# Nanobody edits against a LuxR-related regulator from Streptomyces

A helical glutamate stood out in the target site, met by two arginines and an isoleucine of the starting nanobody (VHH). The target was a LuxR C-terminal-related transcriptional regulator from Streptomyces, possibly one domain of it. All structures and binding effects described here were computed, and none was measured.

Target sequence: MTGPGRPRLGERRRGGRGAGRGRDAEAALSRIEELTLAERDVLRLLGTGLSNAEIAGQLYLSAGTVKAHISRTLTRTGCANRVQAAVLAHDVGLLNDR

Starting nanobody: EVQLVESGGGQVETGGSLRLSCQASGSISSLRIVAWFRQRPGKEREFVATIFIGDGFTTYGSSVKGRFTISRDNAKSTVYLQMNSLKPEDTAVYYCYARRGKTRSWGQGTQVTVSS

Predicted structure:
């Protein structure tokens, strides 16, 4: 290795035989348990890769309201950006709600 | 600290079903989430399912989606994991997990063995 080759930030966490390592999911659950229902819905939809306009359409909200919800969701979960939020959504199974 | 007691584990054939129970001390209405994790032989503990107690919203690990269902009965202070279409790879110790405030609690675990 010729130095810090690959950054590990945002690395997918796949154990050999299971999705979502338990330690990662346990920590992720603690970050989302205080979210409002709207914020949890926004986090789930961010995890699916939808644009703000698409999220607004699905939640019947204005684009401005969605932007505000995204900002609050990032702040409350300690995510620096949408990519981190999408990883968080995956870790807690929000994309697999049934 | 909430005390959690799992039950309902056992041995079942491939394709069979089991229902696990996790009884919590006090009312589960004071909890925000209850979750199931499992630890397969020689593996790290892995996420199985979560229920948000306030609104009943549920999430699942990808390996169990469509086969397992988490639910609750507030009157009995109990969370259930209904496991259908069981496979040998579901063999594990299943743990109930909850938080009250900053305190994390784990049950002692219940063994599920799925024979071929």

Numbering is sequential along each chain and follows no antibody scheme. Each design carried one edit to the parent sequence, meaning the best so far, and was compared with it.

## Asparagine in place of Arg32

Asparagine in place of Arg32 in CDR1 was predicted to bind far more weakly. The arginine had rested against target Glu33 and hydrogen-bonded to its backbone. No reliable binding mode emerged with asparagine, which was perhaps too short to do the same.

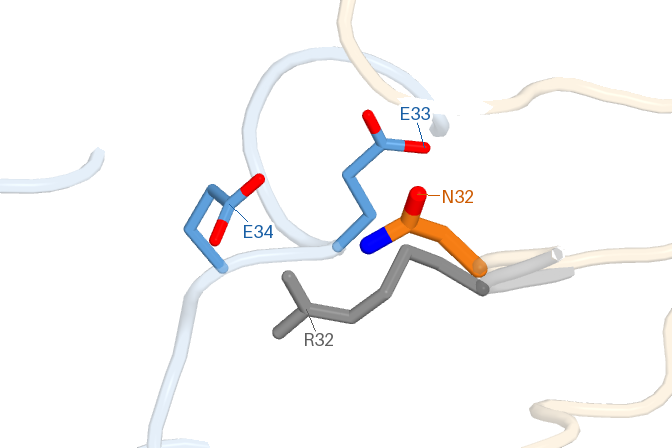
Asparagine in place of Arg32, overlaid on the parent pose near target Glu33 and Glu34, with the old side chain gray, the new one orange and target residues blue. The close-ups each come from a single predicted structure, whose polar contacts are dashed; only those that persist from model to model count as bonds in the text.

## Lysine in place of Ala35

Predicted affinity fell sharply with lysine in place of Ala35 in CDR1. The alanine had only grazed target Leu29, and the variant could not be placed with confidence. A long, charged side chain probably did not fit beside that leucine.

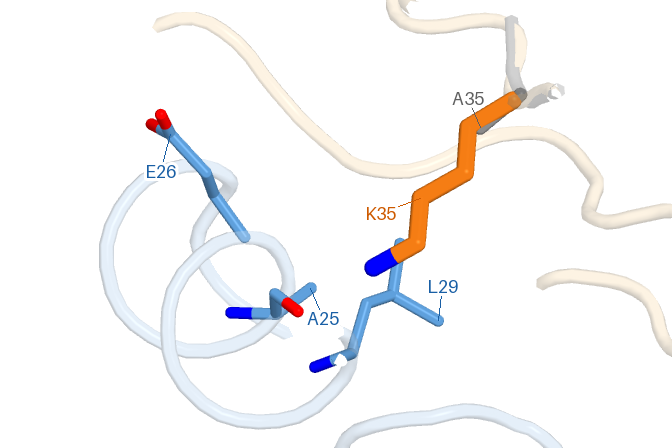
Lysine in place of Ala35, overlaid on the parent pose near target Ala25, Glu26 and Leu29.

## Lysine in place of Arg104

The design with lysine in place of Arg104 in CDR3 was predicted to bind more tightly and became the parent sequence. The arginine's salt bridge to target Glu26 gave way to a glancing contact, while the backbone of binder Gly101 gained a hydrogen bond to target Glu33. The benefit may have come from the loop settling differently.

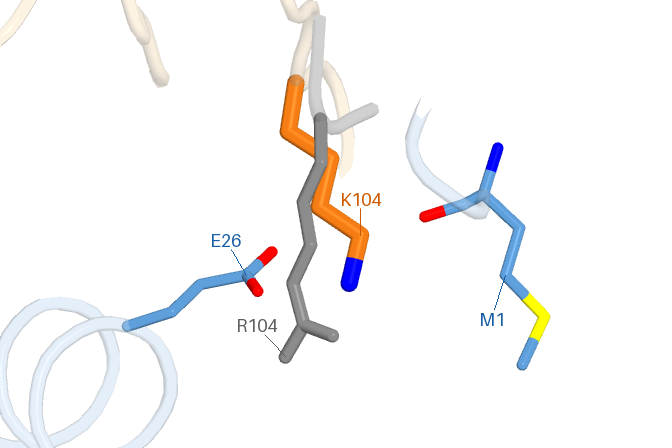
Lysine in place of Arg104 near target Met1 and Glu26, with the old binder overlaid on the new pose.

## Methionine in place of Thr58

Methionine in place of Thr58 in CDR2 was inferior by the score. Both residues only brushed target Asn96 and Asp97, and methionine also skimmed target Arg98. The hydrogen bond from binder Gly101 to target Glu33 disappeared, suggesting an indirect effect.

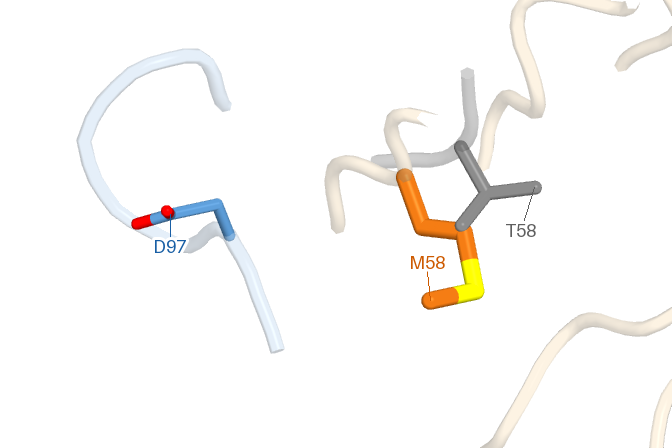
Methionine in place of Thr58 near target Asp97.

## Tyrosine in place of Arg99

With tyrosine in place of Arg99 in CDR3, predicted affinity fell. The ring still lay against target Ser30 and Glu33, but lacked the arginine's salt bridge to Glu33 and its contact with target Leu29. A new salt bridge between binder Glu44 and target Arg23 apparently did not compensate.

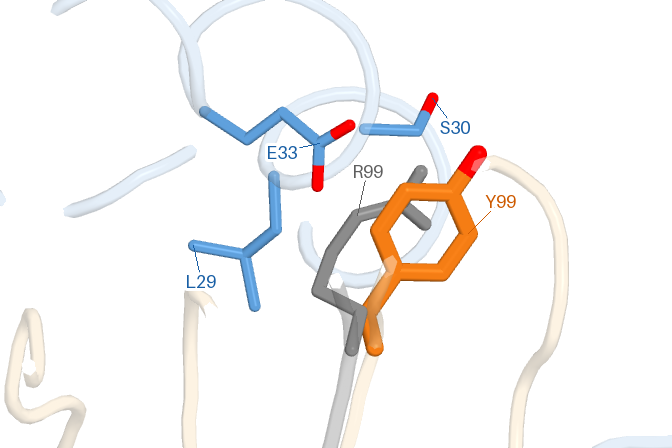
Tyrosine in place of Arg99 near target Leu29, Ser30 and Glu33.

## Proline in place of Phe57

Proline in place of Phe57 in CDR2 left predicted affinity about the same, and the parent sequence was kept. Phenylalanine had packed against target Arg40, Leu94 and Asp97, whereas proline scarcely reached target Leu37 and Arg40. New contacts of binder Phe47 with target Gly20, and binder Tyr60 with target Asn96, may have offset the loss.

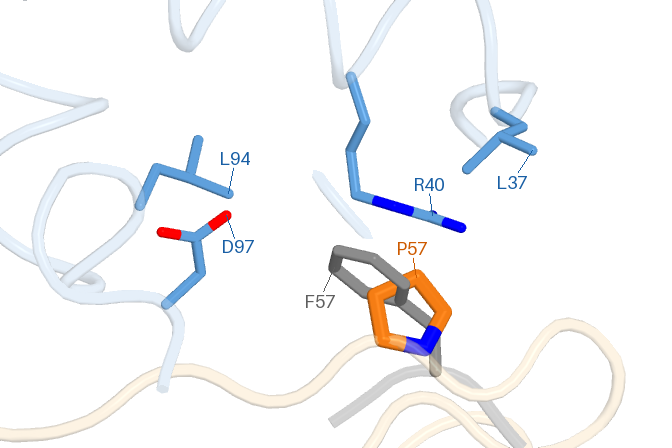
Proline in place of Phe57 near target Leu37, Arg40, Leu94 and Asp97.

## Leucine in place of Thr58

Leucine in place of Thr58 was predicted to bind more weakly. Its light contact with target Asn96 and Asp97 matched threonine's, but binder Tyr97 lost its packing against target Leu29, and binder Gly101 its bond to target Glu33. Given the methionine result, threonine may have helped by shaping the CDR2 strand.

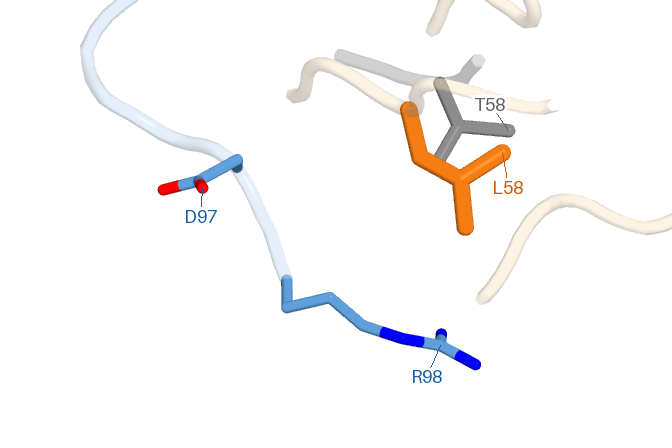
Leucine in place of Thr58 near target Asp97 and Arg98.

## Tryptophan in place of Asp55

Predicted affinity dropped with tryptophan in place of Asp55 in CDR2. Aspartate had leaned on target Leu37 and formed a salt bridge with target Arg40. Tryptophan packed against both but could not pair with the charge, which seemed to matter more here than added surface.

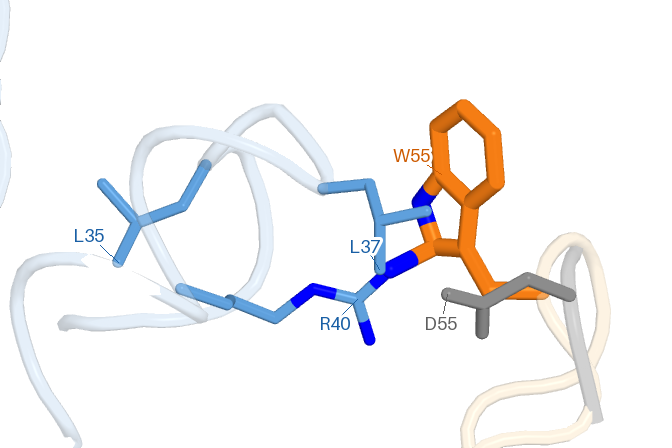
Tryptophan in place of Asp55 near target Leu35, Leu37 and Arg40, with the old binder overlaid on the new pose.

## Leucine in place of Tyr97

Leucine in place of Tyr97 in CDR3 was about level by the score and was not adopted. The tyrosine's packing against target Glu26 and Leu29 dwindled to a light touch, and binder Arg99 no longer packed against target Glu33. The contacts did not explain why these losses were tolerated.

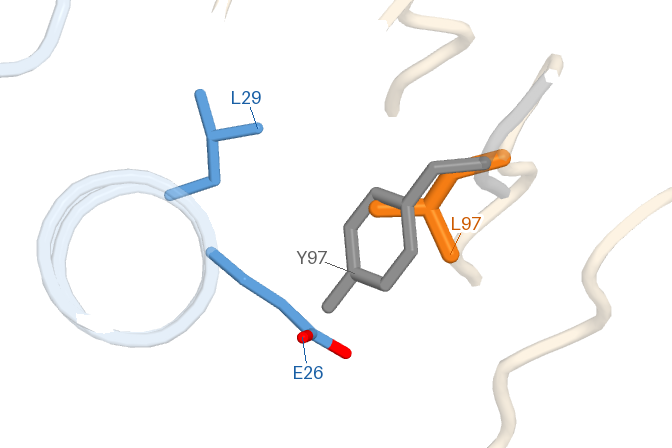
Leucine in place of Tyr97 near target Glu26 and Leu29.

## Tryptophan in place of Phe57

Predicted affinity rose with tryptophan in place of Phe57, and this design, which retained Lys104, became the parent sequence. The indole kept the contacts with target Arg40, Leu94 and Asp97, extended to target Leu37 and Asp41, and hydrogen-bonded to Asp97. Since proline had matched phenylalanine, the gain probably came from what tryptophan alone offered: a broader ring bearing a hydrogen-bond donor.

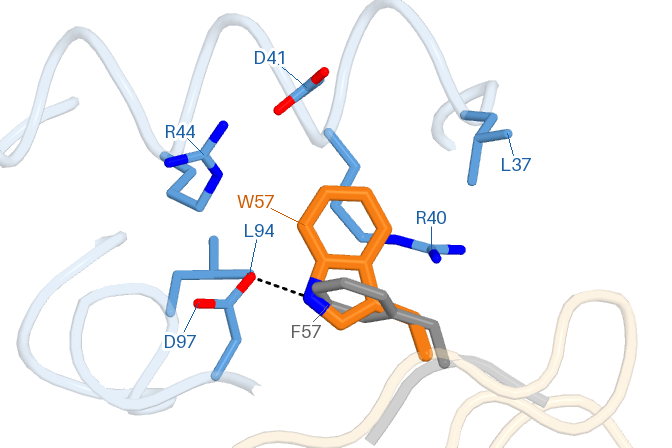
Tryptophan in place of Phe57 near target Leu37, Arg40, Asp41, Arg44, Leu94 and Asp97.

## Isoleucine in place of Thr59

Isoleucine in place of Thr59 in CDR2 was far inferior by the score. Threonine had hydrogen-bonded to the backbone of target Val92 while nestling against target Gly93 and Leu94. Isoleucine yielded no dependable pose, and either its extra bulk or its missing hydroxyl could have been responsible.

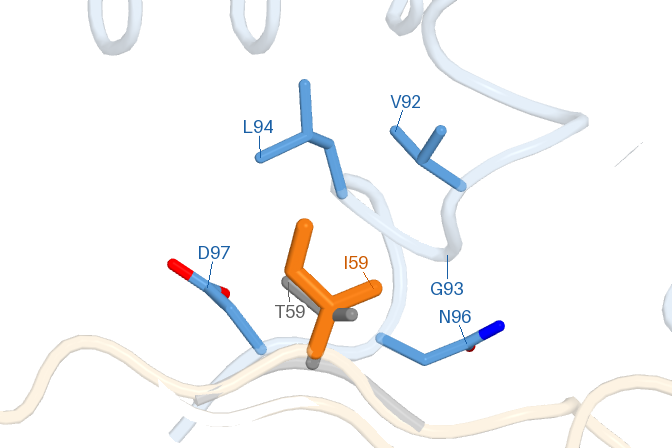
Isoleucine in place of Thr59, overlaid on the parent pose near target Val92, Gly93, Leu94, Asn96 and Asp97.

## Asparagine in place of Lys104

Asparagine in place of Lys104 made little difference to predicted affinity, so lysine stayed. In this parent sequence the lysine formed a salt bridge with target Glu26, which asparagine hardly touched. Binder Trp57 gained contact with target Arg44, while binder Arg32 lost its packing against target Glu33 and binder Gly101 its bond to that residue. A salt bridge from position 104 thus appeared dispensable.

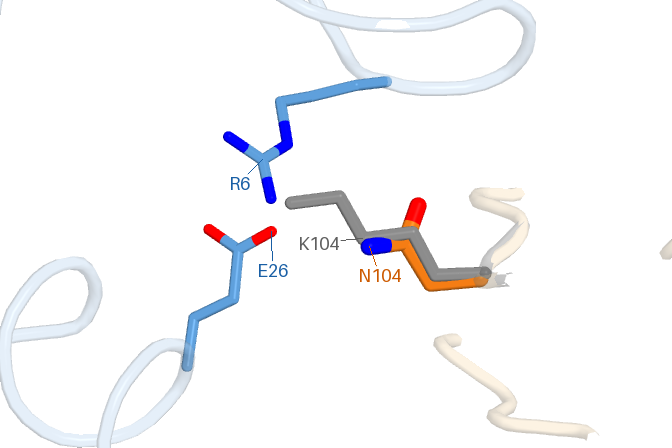
Asparagine in place of Lys104 near target Arg6 and Glu26, with the old binder overlaid on the new pose.

## Glutamate in place of Ile33

The design with glutamate in place of Ile33 in CDR1 was predicted to bind much more weakly. Isoleucine had covered target Leu29 and Glu33, and the variant's placement was uncertain. The edit would have set a negative charge beside a leucine and another glutamate, probably costing both hydrophobic contact and charge compatibility.

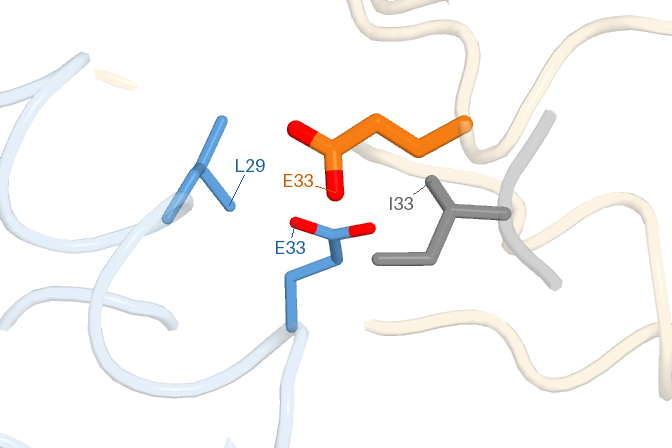
Glutamate in place of Ile33 near target Leu29 and Glu33.

## Valine in place of Thr59

Predicted affinity fell steeply with valine in place of Thr59. As with isoleucine, no trustworthy complex was obtained. Valine is nearly the size and shape of threonine, so the likelier cause in both designs was loss of the hydroxyl that bonded to the backbone of target Val92.

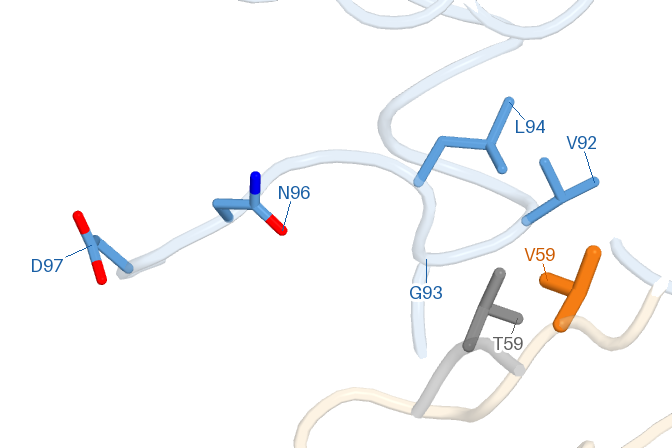
Valine in place of Thr59 near target Val92, Gly93, Leu94, Asn96 and Asp97.

## Glutamine in place of Phe52

Glutamine in place of Phe52 in CDR2 was predicted to bind far more weakly. The ring had sat against target Ile32 and Arg40, whereas glutamine only skirted these and target Glu33. Binder Asp55 and Trp57 both lost contact with target Leu37, and Trp57 also with target Asp41, suggesting that the phenylalanine had seated the whole loop.

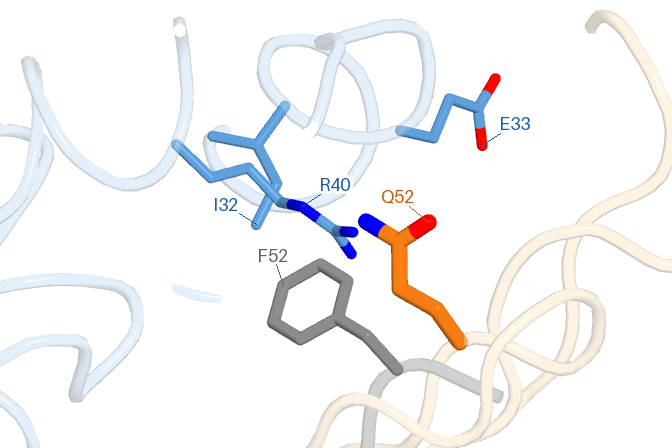
Glutamine in place of Phe52 near target Ile32, Glu33 and Arg40.

## Valine in place of Arg99

Valine in place of Arg99 lowered predicted affinity. Short and uncharged, it made only faint contact with target Ser30 and Glu33, losing the salt bridge and the reach to target Leu29. The packing of binder Asp55 against target Leu37 and the salt bridge from binder Lys104 to target Glu26 went as well.

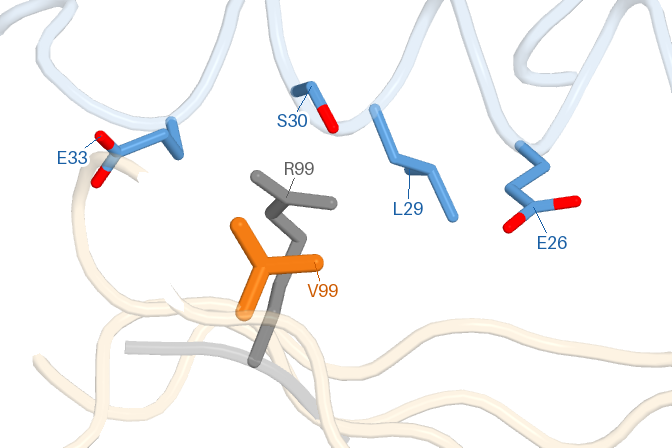
Valine in place of Arg99 near target Glu26, Leu29, Ser30 and Glu33.

## Lysine in place of Arg99

Lysine in place of Arg99 was inferior by the score. It preserved the salt bridge and packing with target Glu33 but not the contacts with target Leu29 and Ser30, and binder Gly101 lost its bond to Glu33. Together with tyrosine and valine, this implied that the position needed arginine's reach and flat guanidinium group as well as its charge.

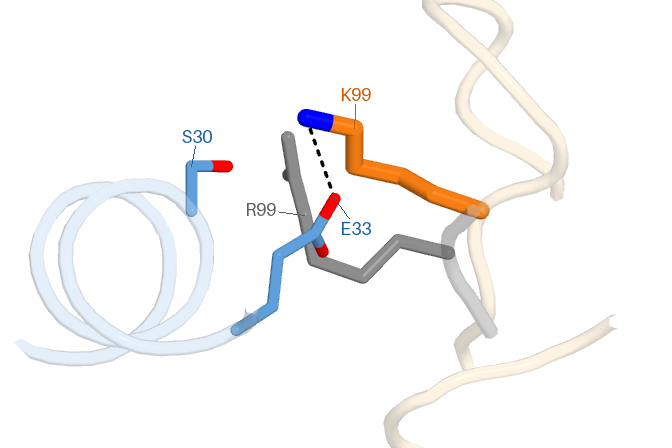
Lysine in place of Arg99 near target Ser30 and Glu33, with the old binder overlaid on the new pose.

## The final design and what the target favored

The best design combined lysine in place of Arg104 with tryptophan in place of Phe57. It was predicted to bind far more tightly than the starting nanobody, and its interface was modelled with confidence.

Final nanobody: EVQLVESGGGQVETGGSLRLSCQASGSISSLRIVAWFRQRPGKEREFVATIFIGDGWTTYGSSVKGRFTISRDNAKSTVYLQMNSLKPEDTAVYYCYARRGKTKSWGQGTQVTVSS

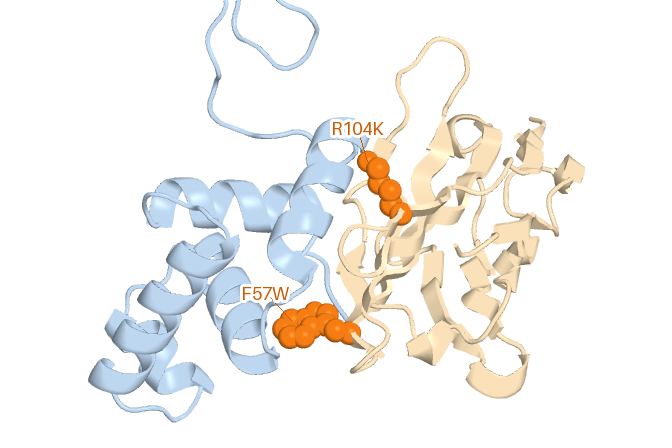
The final complex, with the target pale blue, the binder pale orange and the side chains that differ from the start as orange spheres.

Around target Leu29 and Glu33, the predictions favored arginines at binder positions 32 and 99, hydrophobic Ile33 and small Ala35. In the final model, binder Arg32 also formed a salt bridge with target Glu34. Around target Arg40, they favored aromatic Phe52, acidic Asp55 and Trp57, whose indole reached target Asp97. The backbone of target Val92 appeared to need the hydroxyl of binder Thr59. Binder Phe37, Phe47 and Tyr60 supplied framework contacts but were not varied.

Binder positions 97 and 104 were more forgiving, although lysine was preferred to arginine at 104. The predictions disfavored new charges beside target Leu29, a hydrophobic residue at binder position 58 or 59, a polar replacement for binder Phe52, and giving up the charge pairs made by binder Asp55 and Arg99.